Side-chain replacements in a nanobody against a Streptomyces beta-galactosidase domain

The target is a beta-galactosidase C-terminal domain-containing protein from Streptomyces poonensis, possibly one domain of it: MHEVPRGVEVTESHTESDSFLFFLNHLDEPVTLELRRAGTDALSGRTLAGGDMVRLDAAGVLMLRSRPTTERH

The starting binder is a 122-residue nanobody: QVQLVESGGGSVQPGGSLRLSCVVSGYTYSIKLIGWFRQVPGKGLEWVSGILPRDGSPYYADSVKGRFTISQDNAKNTVYLQMNSLKPEDTAMYYCAAAVLTPSGGTRFAYWGKGTQVTVSS

Predicted starting complex, target first:
Amino acid sequence: MHEVPRGVEVTESHTESDSFLFFLNHLDEPVTLELRRAGTDALSGRTLAGGDMVRLDAAGVLMLRSRPTTERH
Amino acid sequence: QVQLVESGGGSVQPGGSLRLSCVVSGYTYSIKLIGWFRQVPGKGLEWVSGILPRDGSPYYADSVKGRFTISQDNAKNTVYLQMNSLKPEDTAMYYCAAAVLTPSGGTRFAYWGKGTQVTVSS
């Protein structure tokens, strides 16, 4: 379970080969959150690490794709 | 400049089907994700489904997997949400939204439709 600041929606989904975290800032102002897992933002292509501080603009979205930590395919 | 227009909402009985359409017009160059959201009065906005225009990759919230299908028709600049096996808890105002890449390298939902109502009840 990923904790998020007030105003940020988080949705987590898993398959056998992939997972993603969808973060949406519902506020009309920017919010910063700390990531708790690594992955790639499927929307921008940026690589992000656990512990990174990420700024979501007003209505900002991050679709963080990460593989389950146990497997390479 | 980018405009999103939803249609296809309505009232159906439990187990019924509806297809929502979202027609996208205006500038679309930076759109990275088109999504469907829903809101029940007195509740927060909930993400339902999204599709990446680049390759058509679909994504779903767990609550709708297996019942809803998102798709696109690039020739018509339209995104569809086929909703099958509808339940009363699917009752909500449904919004189409487009997320665009920003100069800072992030992505934000900058464009929203006005919504289309879906009501599932006997």

The site combines a hydrophobic patch on the target's strands (F20, F22, L24, V61 and M63) with loops around L43 and A58. The binder's framework residues F37 and W47 lie on the patch, along with Y59 of CDR2, while L33 of CDR1 meets target L43 and M63. In CDR3, binder T107 and F109 form backbone hydrogen bonds with target V61 and A59. Residues are numbered sequentially along each chain, without an antibody numbering scheme. All structures and effects here come from computed predictions, and none is measured.

1. With K32Y, the predicted affinity for the target falls sharply. The binder's K32, in CDR1, only grazes target L43, and the tyrosine variant cannot be placed reliably on the target. A rigid ring may fit poorly where a flexible, positively charged chain stood. The starting design remains the running best.

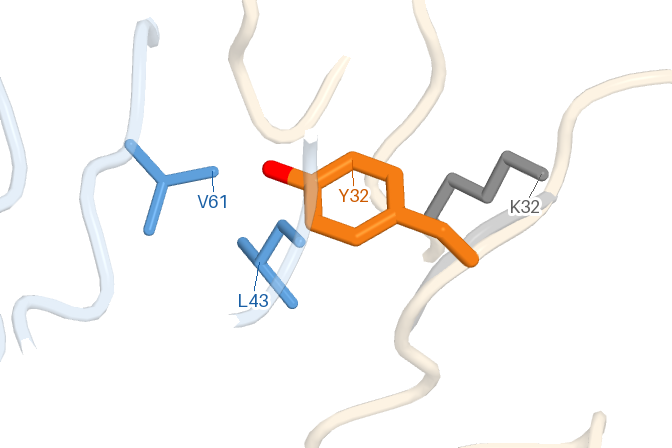
K32Y overlaid on the earlier design's pose near target L43 and V61, with the old side chain gray, the new one orange and target residues blue. The close-ups each come from a single predicted structure, whose polar contacts are dashed; the discussion ignores those that don't recur across predictions.

2. Here is what G105R/R108E does to this binder: it greatly lowers predicted affinity. In CDR3, G105 lies lightly against target S44 and R46, and R108 hydrogen-bonds to the backbone of target A58. The variant has no dependable pose. Arginine may crowd the glycine's space, and glutamate cannot donate the same hydrogen bond, so either could be responsible. Neither is kept.

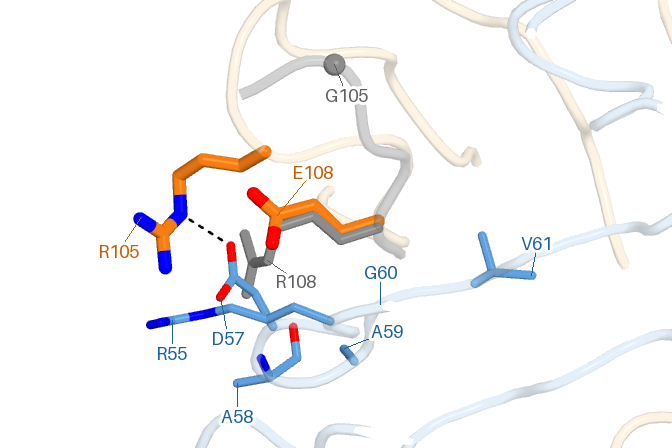
G105R/R108E with target R55, D57, A58 and neighboring residues.

3. Incorporating D55S is expected to leave affinity about the same. Neither aspartate nor serine at this CDR2 position makes lasting contact with the target, which probably explains why the charge is dispensable. The running best keeps D55.

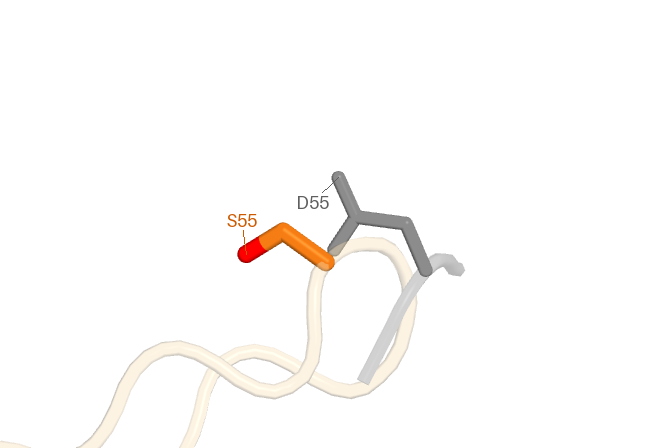
D55S, with no target residue close enough to be drawn.

4. For K32R/S104Q, predicted binding improves. Where lysine only brushed target L43, the binder's R32 rests against it and hydrogen-bonds to its backbone. Arginine suits such a loop, offering a long aliphatic stem and a tip rich in hydrogen-bond donors. In CDR3, Q104 stays as marginal to target D57 as serine was. The contacts point to R32, although the replacements are not separated. Both enter the running best.

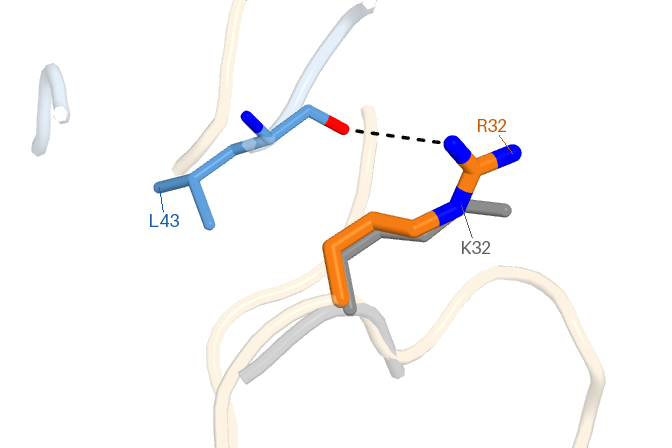
K32R beside target L43.

5. Under G105E/T107L, the modelled interface becomes far weaker, and no reliable pose emerges. In the running best, T107 lies against target L43 and V61 and pairs with the V61 backbone. Leucine may be too large there, or glutamate may disturb the CDR3 turn at G105. The pair is discarded.

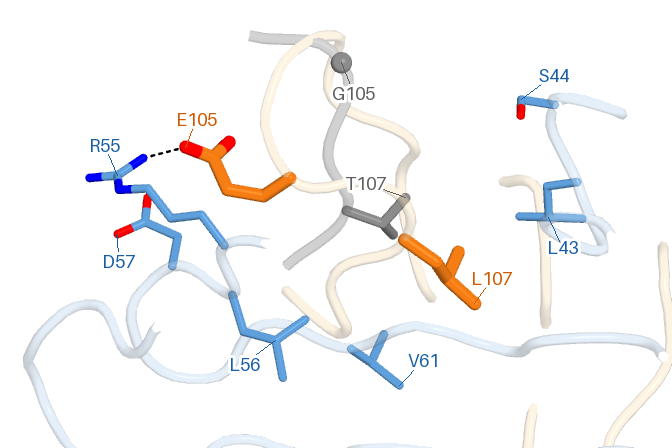
G105E/T107L with target L43, S44, R55, D57 and V61.

6. With R32Y/T102S, the predicted affinity drops steeply. Tyrosine removes the arginine that grips target L43, while serine trims a CDR3 residue that scarcely reaches target D57. The variant's placement is uncertain. Since tyrosine at 32 does similar harm alone in trial 1, it is the likelier cause. The running best is unchanged.

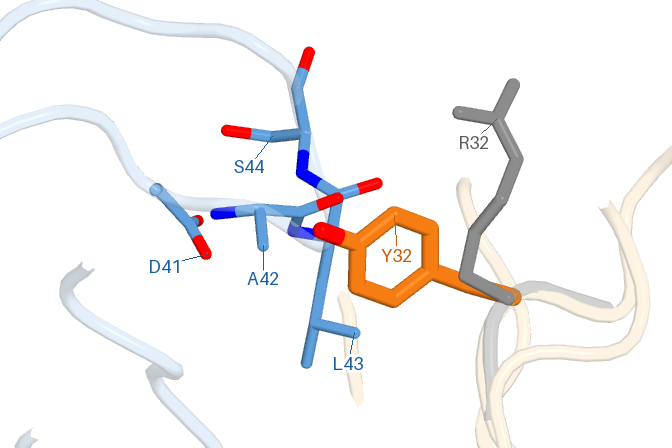
R32Y overlaid on the earlier design's pose beside target D41 to S44.

7. The replacements L33Q/L52A lower predicted affinity. Both binder leucines cover target L43 and M63, and L33 also reaches F22. Glutamine retains only L43, and alanine at 52, in CDR2, loses touch with the target. Binder R32 also gives up its hydrogen bond. New framework contacts, including binder F37 with target F22, apparently cannot repay the lost hydrophobic cover. Both leucines stay.

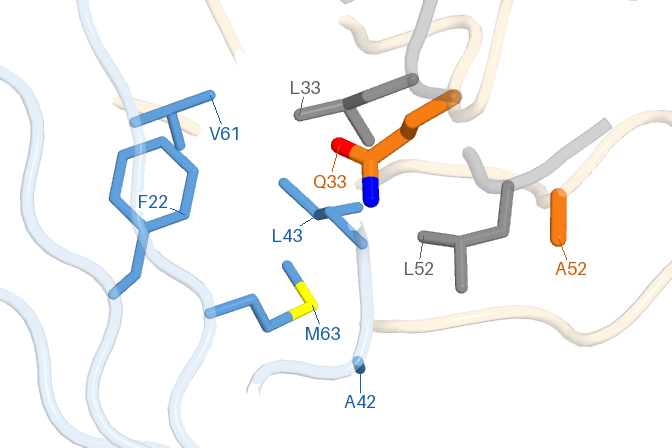
L33Q/L52A with target F22, A42, L43, V61 and M63.

8. Incorporating L101E/T102E is predicted to reduce affinity. The binder's L101 leans on target S44 and T102 skims target D57, but neither glutamate holds a contact. The bond from binder R108 to target A58 also disappears. Added negative charge near D57 may unsettle this part of CDR3. The pair is not carried forward.

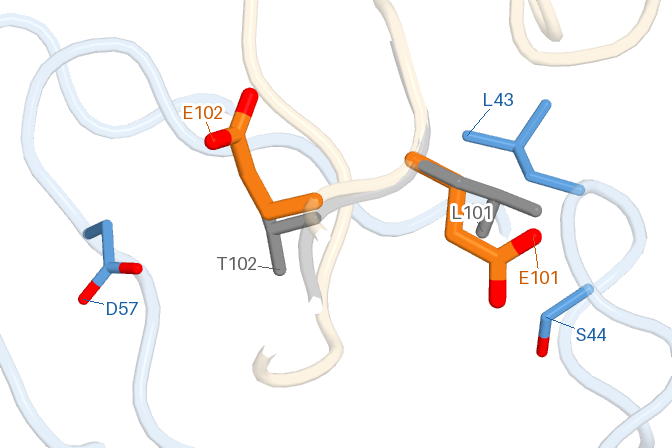
L101E/T102E near target L43, S44 and D57.

9. In the case of F109M, predicted binding holds about level. Methionine preserves the backbone hydrogen bond to target A59 and the contact with V61, but not that with L24. Small gains elsewhere, such as binder W47 against target F20, may compensate. An aromatic ring seems optional here, though the running best retains F109.

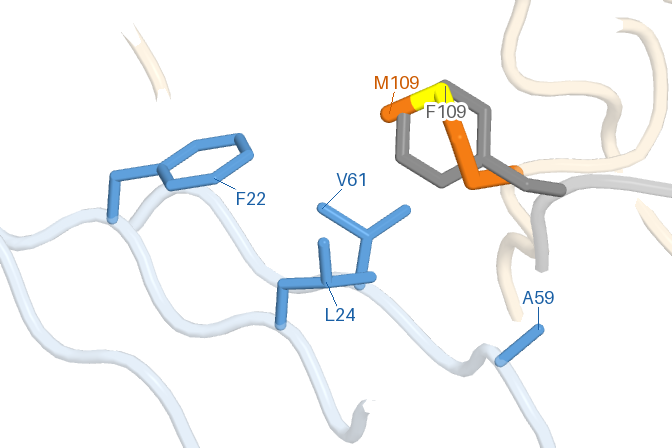
F109M among target F22, L24, A59 and V61.

10. Under L33N/Y59L, the interface is predicted to become much weaker, with no trustworthy pose. The binder's L33 and Y59 together cover target F20, F22, L43 and M63. Asparagine is polar and leucine lacks tyrosine's broad ring, so either could leave this surface poorly covered. Neither is adopted.

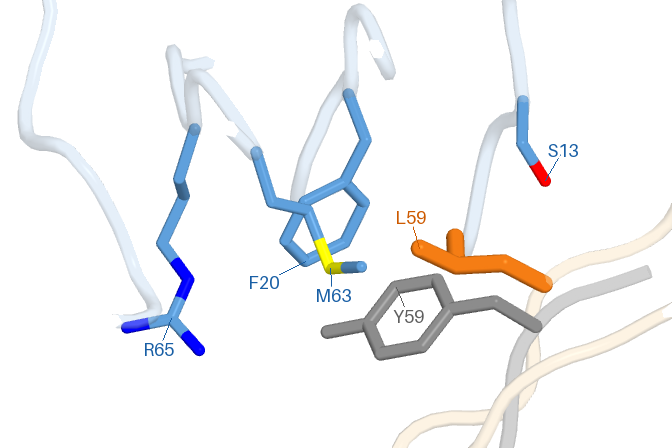
Y59L with target S13, F20, M63 and R65.

11. With T107D, the predicted affinity rises. Aspartate keeps the backbone bond to target V61 and the contact with L43, but sits near the like charge of target D41, so its own contacts do not explain the gain. Changes elsewhere may contribute: binder R54 hydrogen-bonds to the target A42 backbone and R32 reaches target S44, which L101 leaves. D107 joins the running best.

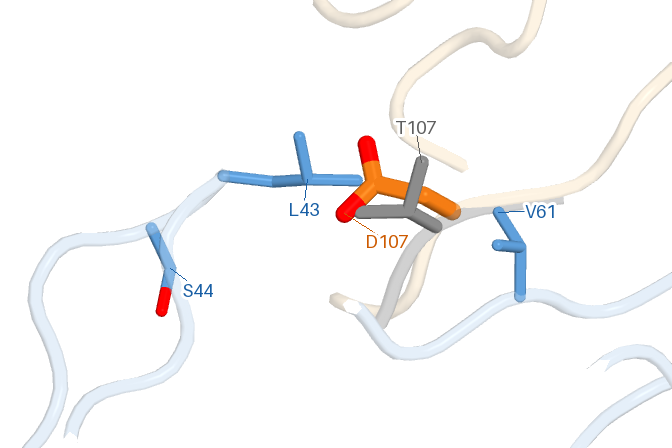
T107D beside target L43, S44 and V61.

12. Here is what D107E/F109L does: it sharply lowers predicted affinity and leaves the pose unresolved. These positions supply the backbone bonds to target V61 and A59, and F109 also covers target F22 and L24. Both replacements look conservative, yet glutamate is longer and leucine has a different shape. Their effects cannot be separated, and both are dropped.

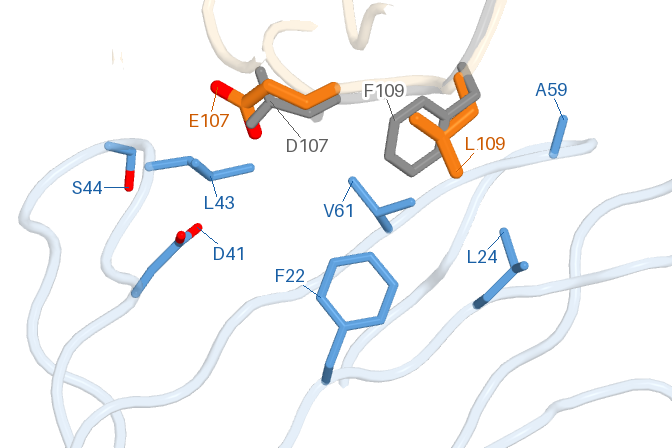
D107E/F109L with target F22, L24, D41, L43, A59 and V61.

13. Incorporating P58T is not expected to alter affinity appreciably. This CDR2 position stays clear of the target with either residue. Binder R54 loses its hydrogen bonds to the target's A42 and L43 backbone, and binder L33 leaves target M63, suggesting that these contacts are not decisive. The running best is unchanged.

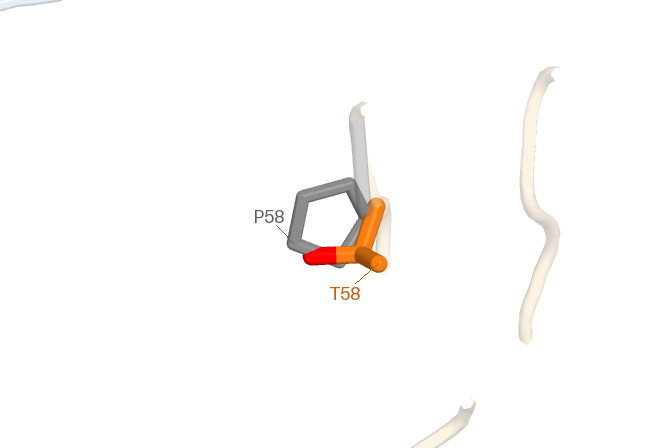
P58T, with no target residue near enough to be shown.

14. For R32H, predicted binding worsens greatly. The binder's arginine lies along target L43 and S44 and bonds to the L43 backbone, whereas the histidine variant finds no convincing pose. Together with the tyrosine results, this suggests that the position needs a long, flexible, positive side chain. R32 stays.

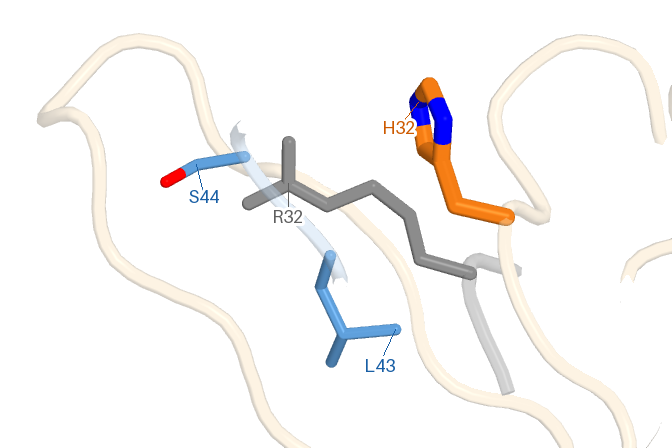
R32H beside target L43 and S44.

15. Under L33V, the modelled interface becomes far weaker. Valine still touches target L43 and M63, but the neighboring binder R32 no longer lies against L43 and S44. Binder D62 gains a bond to the target H14 backbone. These shifts only partly explain so large a loss, and leucine's shape may matter as much as its hydrophobicity. L33 is retained.

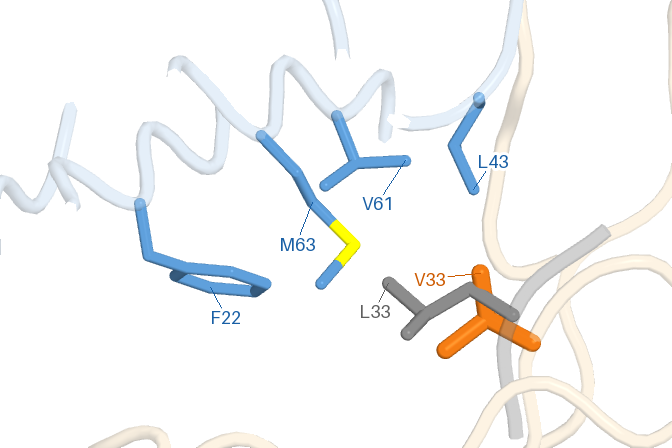
L33V among target F22, L43, V61 and M63.

16. With P58T/T102G, the predicted affinity increases. Neither new residue has a steady target contact, but binder Q104 now settles against target D57 and binder L45 against target H26, despite some lost CDR1 contact. Because P58T alone is neutral in trial 13, T102G probably makes the difference, perhaps by letting CDR3 bend more favorably. Both enter the running best.

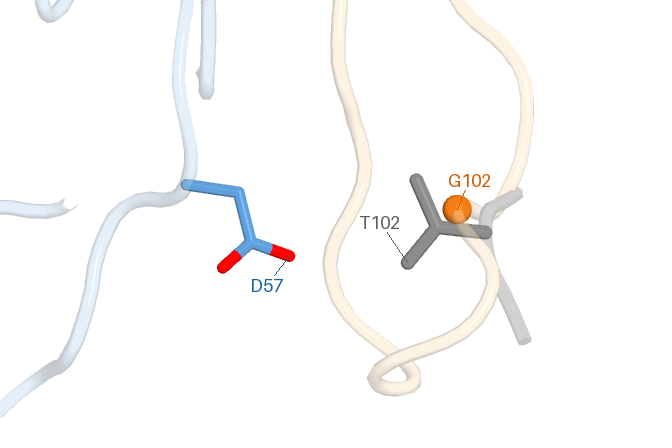
T102G near target D57.

17. The replacement R108M lowers predicted affinity. Arginine hydrogen-bonds to the backbone of target A58, while methionine, lacking a side-chain donor, only skims A58 through V61. Added contacts from binder L33 and F37 apparently do not make up for that bond. R108 stays.

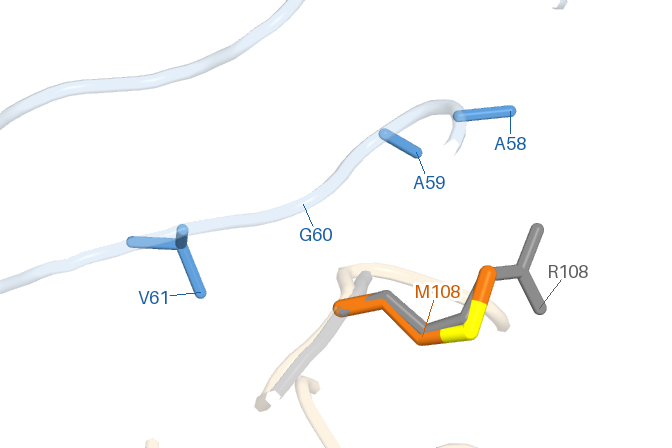
R108M along target A58, A59, G60 and V61.

The best design overall comes from trial 16 and carries K32R/P58T/T102G/S104Q/T107D. It is predicted to bind far better than the start, with moderate confidence in the modelled interface. Its sequence is: QVQLVESGGGSVQPGGSLRLSCVVSGYTYSIRLIGWFRQVPGKGLEWVSGILPRDGSTYYADSVKGRFTISQDNAKNTVYLQMNSLKPEDTAMYYCAAAVLGPQGGDRFAYWGKGTQVTVSS

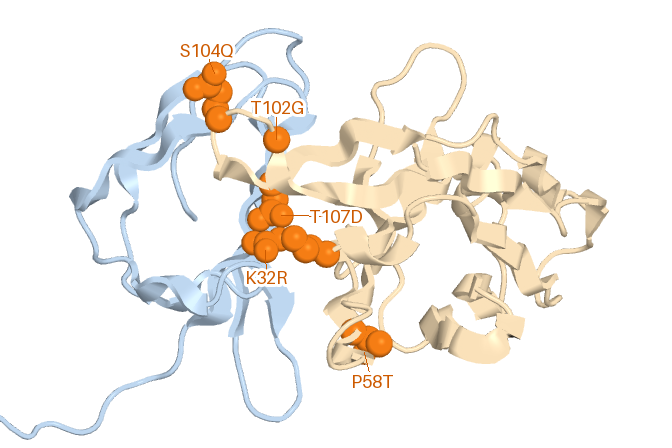
The final complex, with the target pale blue, the binder pale orange and side chains that differ from the start as orange spheres.

For this target, the predictions favor hydrophobic cover on the strands and hydrogen bonds to exposed backbone. Binder F37, W47, Y59 and F109 cover the patch formed by target F20, F22, L24, V61 and M63, with methionine tolerated at 109. Around target L43, the preferred binder residues are arginine at 32 and leucine at 33, with L52 alongside. In CDR3, positions 107 and 109 pair with the target backbone, aspartate is preferred to threonine at 107, and arginine at 108 supplies a donor for target A58. Glycine at 102 appears helpful, while 55 and 58 accept the small polar residues tried.

The predictions argue against tyrosine or histidine at 32, valine at 33 and methionine at 108. Polar residues at 33, glutamates at 101 and 102, and larger side chains at 105 or 107 are also disfavored, although that evidence comes only from paired replacements.